Student: The target is a CBS domain-containing protein from Streptosporangiales. The site spans a helical patch, a largely hydrophobic strand surface and neighbouring loops.

Target sequence: MMRITVHDVMTKLVVAVGQDMPFKEVARVLVTHGISAVPVVDAAGRVVGVVSEGDLMRKEEFREQYHGESYRPSLRARLRRKVTMQDEDGGAKAAADTAAGLMTAPAVTVAPHASTVRAARMMDEYGVKRLIVVDEEGRLEGVVSRRDLLRAYLRDDEETRRLVVAGIPAQDRWNDRDGILVEVHDGIVTLSGYTDRRSQAQAAVHAAENLDGVVDVREDLLWRRDDVFELPFLDRP

Starting nanobody: QLQLVESGGGLVQAGGSMRLSCAASRNIQYSALGWHRQAPGKQRELVAKISGLTTDRADSVKGRFTISRDNTKNTVYLQMNSLKVEDTAVYYCAATNAFGDSTYWGQGTQVTVSS

Co-folded model of the target and the binder:
């Protein structure tokens, strides 16, 4: 795995609501979990939209206009009162009063294998700070935020070290006396030790340089044989 | 920063029709969109909204106003028919992203309905 994907950085524990969930229950979910928006899923678990506090308050604003309300308390105060009240009218389950009727649709979604660069571009293009991550069937897998993408570049040095090691061909790592030591400090990769051939040292540097999140590569490798200067064996980059 | 620019306002006789447009600087396919209005001396009120496949309108304009959008042009519309003097107001376009994180407003366009 040589690049960072949405799956690597996404939040996996995500609260969702069903599309038939009534207004009051959606509001309860938002208040209870302390969240401002929630994905809406169908019976198969496929994401069909998002309901936000704003969606709920716009619906409430129409109702208050009609009943002569001239003053509007804070949005959160109104939602809290709705959550604590008895269900008054049996909440007729018309589409307009359910998650499906309230939601903003379609949802902005991204695949878990998408690159973090692609996710960042989508967030900018659509003016959102997060994306819903869905599988090939459209089922909810997680949420990725702009903050999550930034954390990919602050990935700890041990994770970076493991990725560099995995990118070096196994045969180049198995020489007991000539192995490559990989050290990482603040995203700076240091490669030291011995290889049998110079071309193996160059391949290790190339592998490290091609990883997302590597700030710099410092080579301190020595080789026993310089196969780069042999004409029949010249490596073509 | 999403920018919204309204157009299409002006003077119209009572009973007439007018179409307002709101052009967005970015893709609005995934946004909740609405039109608001503010008459002199009154609070700004939501007139119509479109969220996904669902539209809704204030009862005062039901049967007369229709909200729609064209995602290929990044434009939202308000078709206003059977206009009344009480529809006179500054009309504002609003867009809220899918997660409710940000709401963007246009500068408004004046609609004046004469008797």
């Amino acid at each position: 795995m040589m690049r960072i994907t949405v799956h690597d950085v996404m939040t996996k524990l995500v609260v969702a609501v069903g599309q038939d969930m009534p207004f009051k229950e959606v509001a309860r979910v938002l208040v209870t979990h302390g969240i401002s928006a929630v994905p809406v899923v169908d019976a198969a678990g496929r994401v069909v939209g998002v309901v936000s506090e704003g969606d709920l308050m716009r619906k409430e604003e129409f109702r208050e206009q009609y009943h002569g309300e001239s003053y509007r308390p804070s949005l959160r105060a109104r939602l809290r009162r709705k959550v604590t009240m008895q269900d008054e009218d049996g909440g007729a389950k018309a589409a307009a009063d359910t998650a499906a009727g309230l939601m903003t649709a379609p949802a902005v979604t991204v695949a878990p294998h998408a690159s973090t660069v692609r996710a960042a571009r989508m967030m900018d293009e659509y003016g959102v700070k997060r994306l819903i991550v869905v599988d090939e069937e459209g089922r909810l897998e997680g949420v990725v935020s702009r903050r999550d993408l930034l954390r990919a570049y602050l990935r700890d040095d041990e994770e970076t070290r493991r990725l560099v090691v995995a990118g070096i061909p196994a045969q180049d790592r198995w020489n007991d006396r000539d192995g490559i030591l990989v050290e990482v400090h603040d995203g700076i990769v240091t490669l030291s030790g011995y290889t049998d051939r110079r071309s193996q040292a160059q391949a290790a540097v190339h592998a490290a340089e091609n990883l997302d999140g590597v700030v710099d590569v410092r080579e301190d490798l020595l080789w026993r044989r310089d196969d780069v200067f042999e004409l029949p064996f010249l490596d073509r980059p | 920063q999403l920018q919204l620019v309204e157009s299409g306002g002006g003077l119209v006789q009572a009973g007439g029709s007018m179409r307002l447009s709101c052009a967005a600087s970015r893709n609005i396919q995934y946004s909740a969109l609405g039109w608001h209005r503010q008459a002199p001396g009154k609070q700004r009120e939501l007139v119509a909204k479109i969220s996904g496949l669902t539209t809704d309108r204030a009862d005062s304009v039901k049967g007369r106003f229709t909200i729609s959008r064209d995602n290929t042009k990044n434009t939202v519309y308000l078709q206003m028919n059977s206009l009344k003097v009480e529809d006179t107001a500054v009309y504002y376009c609003a867009a809220t992203n899918a997660f409710g994180d940000s709401t963007y407003w246009g500068q408004g366009t004046q609609v004046t309905v004469s008797s």

How are variants judged?

Tutor: Every structure and effect here comes from a computed prediction of the complex, with nothing measured in a lab. Each variant is compared with the working design, the best so far. Numbering is sequential along each chain, not by an antibody scheme.

Student: The binder's Thr96, in CDR3, hydrogen-bonds to the target's Arg58. What does T96S do?

Tutor: It is predicted to boost binding and joins the working design. Ser96 only grazes Arg58, so the contacts don't explain the gain.

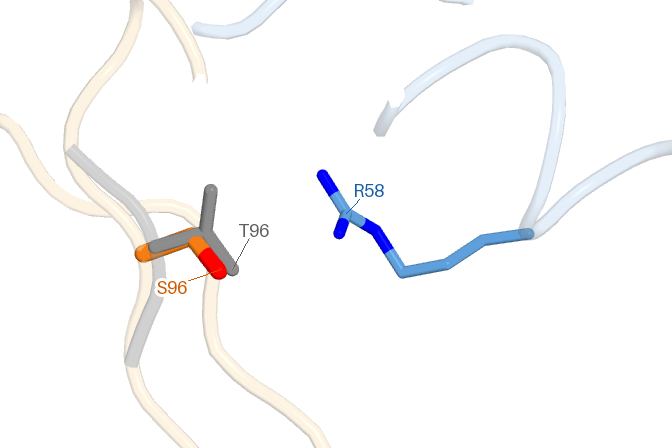
T96S beside target Arg58, with the old side chain gray, the new one orange and target residues blue. In every panel, a dashed line is a polar contact in that particular model; only those that persist from model to model count as bonds in the text.

Student: Binder Ala98 rests against target Val50 and Thr104. What about A98H?

Tutor: Predicted affinity decreases, so alanine stays. Histidine adds contacts with target Ala107, Val108 and Val128, including a hydrogen bond to the Val108 backbone. Fitting the ring here may cost more than those contacts return.

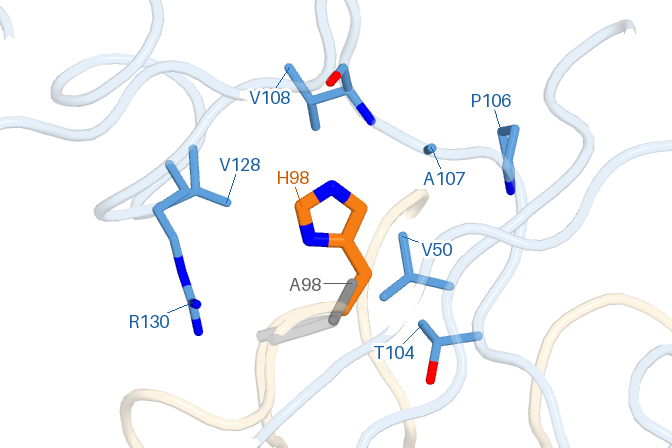
A98H among target Val50, Thr104, Ala107, Val108 and Val128.

Student: In CDR2, binder Ala58 touches target Phe62. And A58W?

Tutor: That variant is far less likely to bind, by the model, and is dropped. No reliable pose emerges; tryptophan is probably too bulky beside this helix.

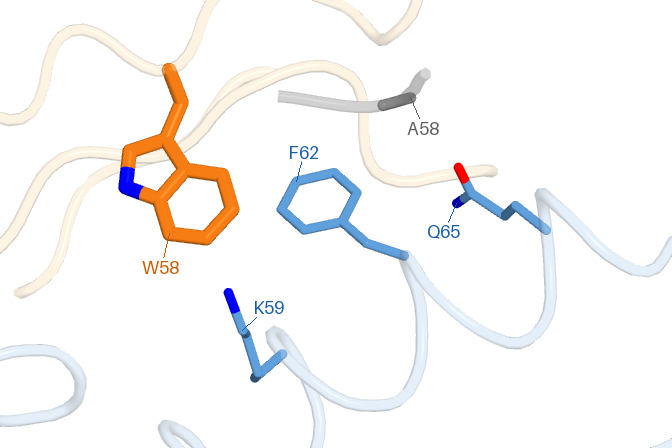
A58W laid onto the earlier pose, near target Lys59, Phe62 and Gln65.

Student: Binder Arg26, in CDR1, hydrogen-bonds to the target's Asp124 backbone, while Phe99, in CDR3, sits against target Ala37, Val50, Arg130 and Ile132. How does R26H+F99W fare?

Tutor: The modelled interaction gets stronger, and both changes are kept. His26 merely brushes target Glu125. Trp99 retains phenylalanine's partners, reaches target Val128 and Val143, and hydrogen-bonds to the Arg130 backbone. Its larger ring and NH donor plausibly suit this surface, though the two changes aren't separated.

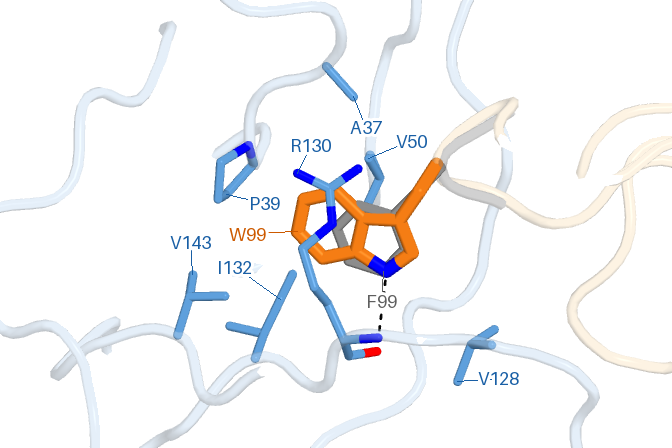
F99W among target Ala37, Val50, Val128, Arg130, Ile132 and Val143.

Student: Binder Asp56 forms a salt bridge with target Lys59 and touches Phe62. What happens with D56S?

Tutor: The calculation disfavors it, so aspartate remains. Serine still meets Phe62 but loses the charge pairing, the likely cause. Binder Lys49 also ends up near the like-charged target Arg58, and binder Leu46 stops packing against target Glu61.

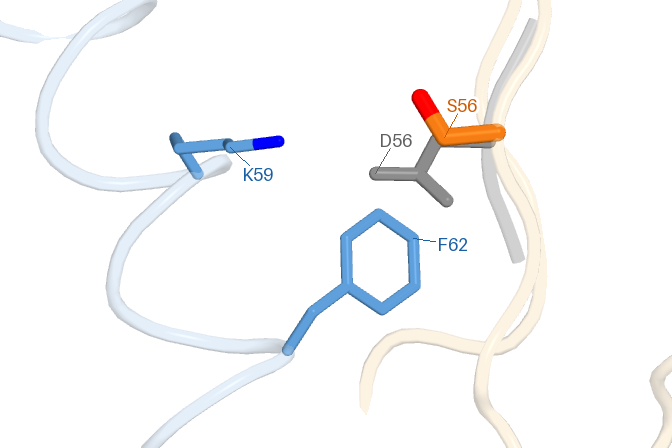
D56S beside target Lys59 and Phe62.

Student: Binder Lys49 lies against target Arg58 and Phe62, and binder Ala58 against that same Phe62. What of K49F+A58F?

Tutor: The pair is predicted to diminish binding, and neither is kept. Phe49 has lysine's partners, but Phe58 contacts target Lys59, whose salt bridge to binder Asp56 disappears. That loss may outweigh a new contact between binder Trp99 and target Pro39.

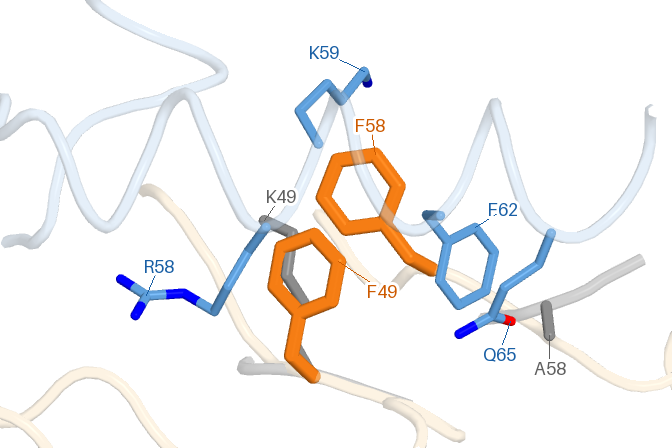
K49F+A58F with target Arg58, Lys59, Phe62 and Gln65.

Student: Binder Gly100, in CDR3, only skims target Ser52. And G100A?

Tutor: Predicted affinity decreases sharply, so glycine stays. The variant can't be placed with confidence. Perhaps there is no room for a methyl group, or the loop needs backbone angles that glycine adopts most easily.

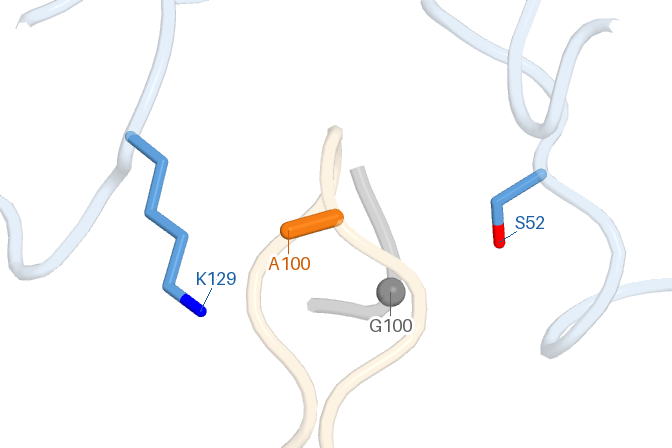
G100A near target Ser52 and Lys129.

Student: Binder Tyr30, in CDR1, covers target Pro106, Ala107, Val108 and Tyr126, and binder Trp99 occupies the strand surface. What does Y30I+W99V give?

Tutor: A much weaker modelled interaction, so both aromatics remain. There is no dependable pose. Smaller branched side chains probably can't replace the broad rings, but either change could be responsible.

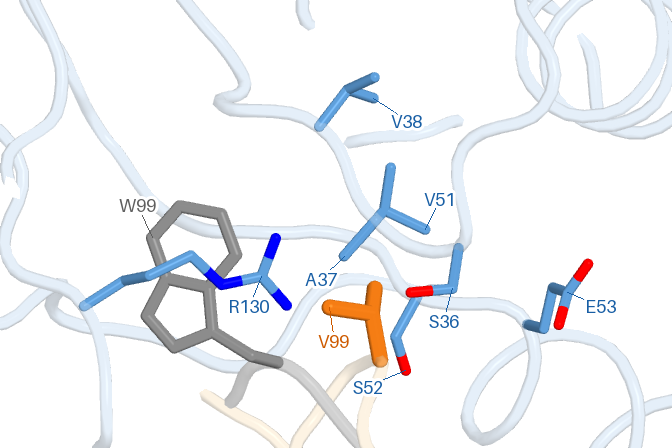
W99V laid onto the earlier pose, near target Ala37, Ser52 and Arg130.

Student: Binder Asp101 touches target Lys129 and forms a salt bridge with Arg130; binder Lys49 still meets target Arg58 and Phe62. How about K49E+D101S?

Tutor: It is strongly disfavored by the calculation and set aside, with no trustworthy pose. Glutamate might seem a good match for Arg58, and losing the Arg130 bridge may be the trouble, but the effects can't be separated.

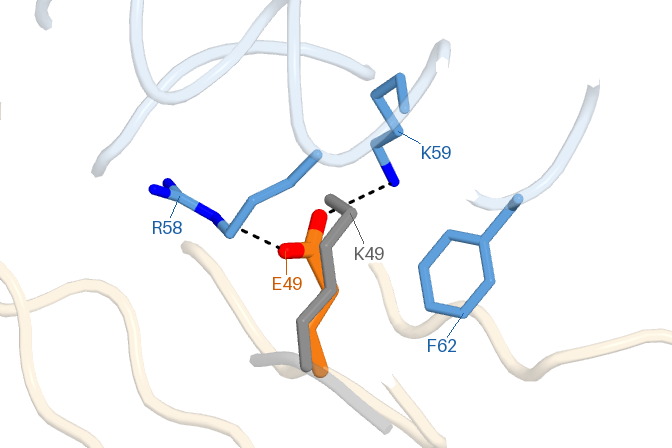
K49E near target Arg58, Lys59 and Phe62.

Student: Binder Ala98 still touches target Val50 and Thr104. What does A98H do with His26 and Trp99 present?

Tutor: Predicted affinity is essentially unchanged, and the working design keeps alanine. Histidine adds target Ala107 and the Val108 backbone bond. Binder Ser51 gains contact with target Thr104, while binder Asp101 leaves target Lys129, so gains and losses may cancel. The same change can fare differently in a different background.

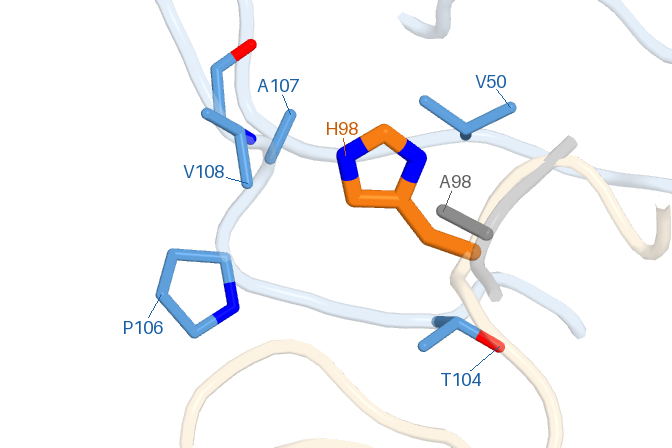
A98H among target Val50, Thr104, Pro106, Ala107 and Val108.

Student: And K49N+A98H, replacing both that alanine and the lysine beside target Arg58 and Phe62?

Tutor: This variant is more likely to bind, by the model, and becomes the working design. Asn49 keeps lysine's partners, and His98 repeats the contacts just described. Since A98H alone is neutral, K49N appears to supply the gain, at least alongside His98. Removing a positive charge near Arg58 may help, although the variants carrying Phe49 or Glu49 show that this is no guarantee.

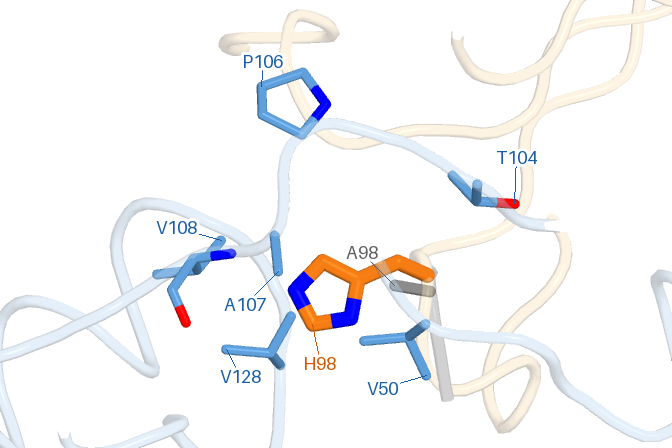
A98H with target Val50, Thr104, Ala107, Val108 and Val128.

Student: Binder Asn97 hydrogen-bonds to the target's Gly127 backbone and touches Val128, and binder Trp99 bonds to the target's Arg130 backbone. What follows from N97F+W99Q?

Tutor: The modelled interaction gets far weaker, and neither change is kept. No convincing pose results. Phenylalanine's side chain can't hydrogen-bond and glutamine lacks tryptophan's hydrophobic face, so either could unseat CDR3.

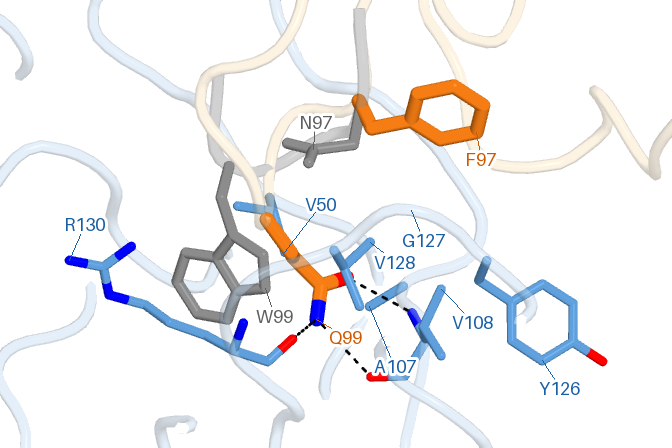
N97F+W99Q near target Val50, Gly127, Val128 and Arg130.

Student: Binder Ala32 lightly contacts target Asp55, Arg58 and Thr104, with binder Trp99 still on the strand surface. What about A32S+W99F?

Tutor: It is predicted to diminish binding greatly, so the working design stands. Ser32 hydrogen-bonds to Arg58, but Phe99 loses target Val128 and the Arg130 backbone bond, and binder Asp59 loses target Tyr66. This fits a preference for tryptophan, though serine may share the blame.

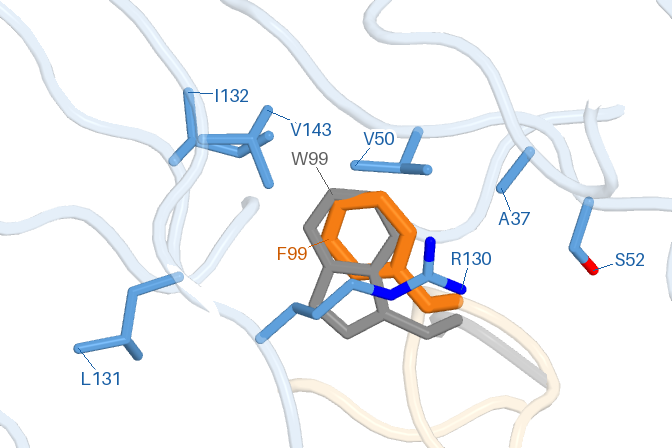
W99F among target Ala37, Val50, Arg130, Ile132 and Val143.

Student: Binder Gly52, in CDR2, just brushes target Met103, Thr104 and Ala105. What does G52M do?

Tutor: Predicted affinity decreases steeply, and glycine is retained. Methionine meets target Ala105 and Pro106, but binder Ser51 loses target Thr104, and binder Thr54 loses its hydrogen bond to the target's Gly101 backbone. The bulk probably pushes the loops apart.

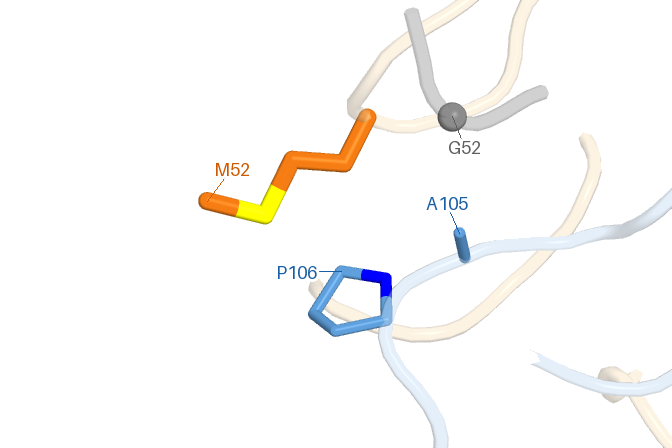
G52M near target Ala105 and Pro106, with the old binder laid onto the new pose.

Student: Which design comes out best overall?

Tutor: The one carrying R26H+K49N+T96S+A98H+F99W. By the model it is far more likely to bind than the start, with moderate confidence in the interface.

Its sequence: QLQLVESGGGLVQAGGSMRLSCAASHNIQYSALGWHRQAPGKQRELVANISGLTTDRADSVKGRFTISRDNTKNTVYLQMNSLKVEDTAVYYCAASNHWGDSTYWGQGTQVTVSS

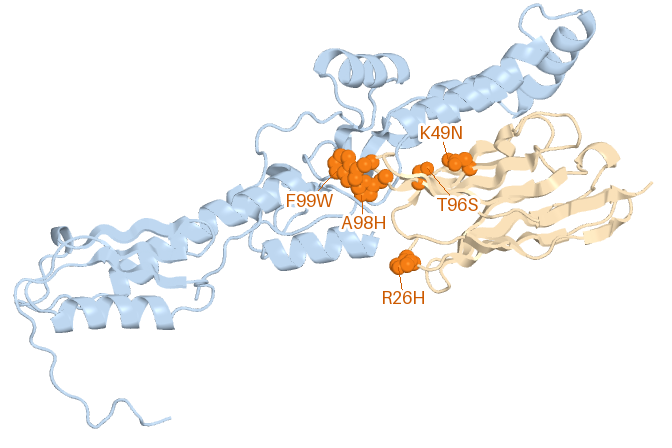
The final complex, target pale blue and binder pale orange, with side chains that differ from the start as orange spheres.

Student: So what does this target want from a binder?

Tutor: In CDR3, the predictions favor a large aromatic with a hydrogen-bond donor, Trp99, on the strand surface, with polar Asn97 and His98 bonding to target backbone and a small serine at 96. The binder's aromatic Tyr30 covers the target's Pro106 loop, though the evidence at 30, 97 and 99 comes from paired changes.

At the helical patch, they favor an acid at binder position 56 for target Lys59, neutral Asn49 beside target Arg58, and small Ala58 against target Phe62, which the binder's framework Leu46 also contacts. They disfavor bulky rings at binder position 58, trading away salt bridges, and enlarging the binder's Gly52 or Gly100.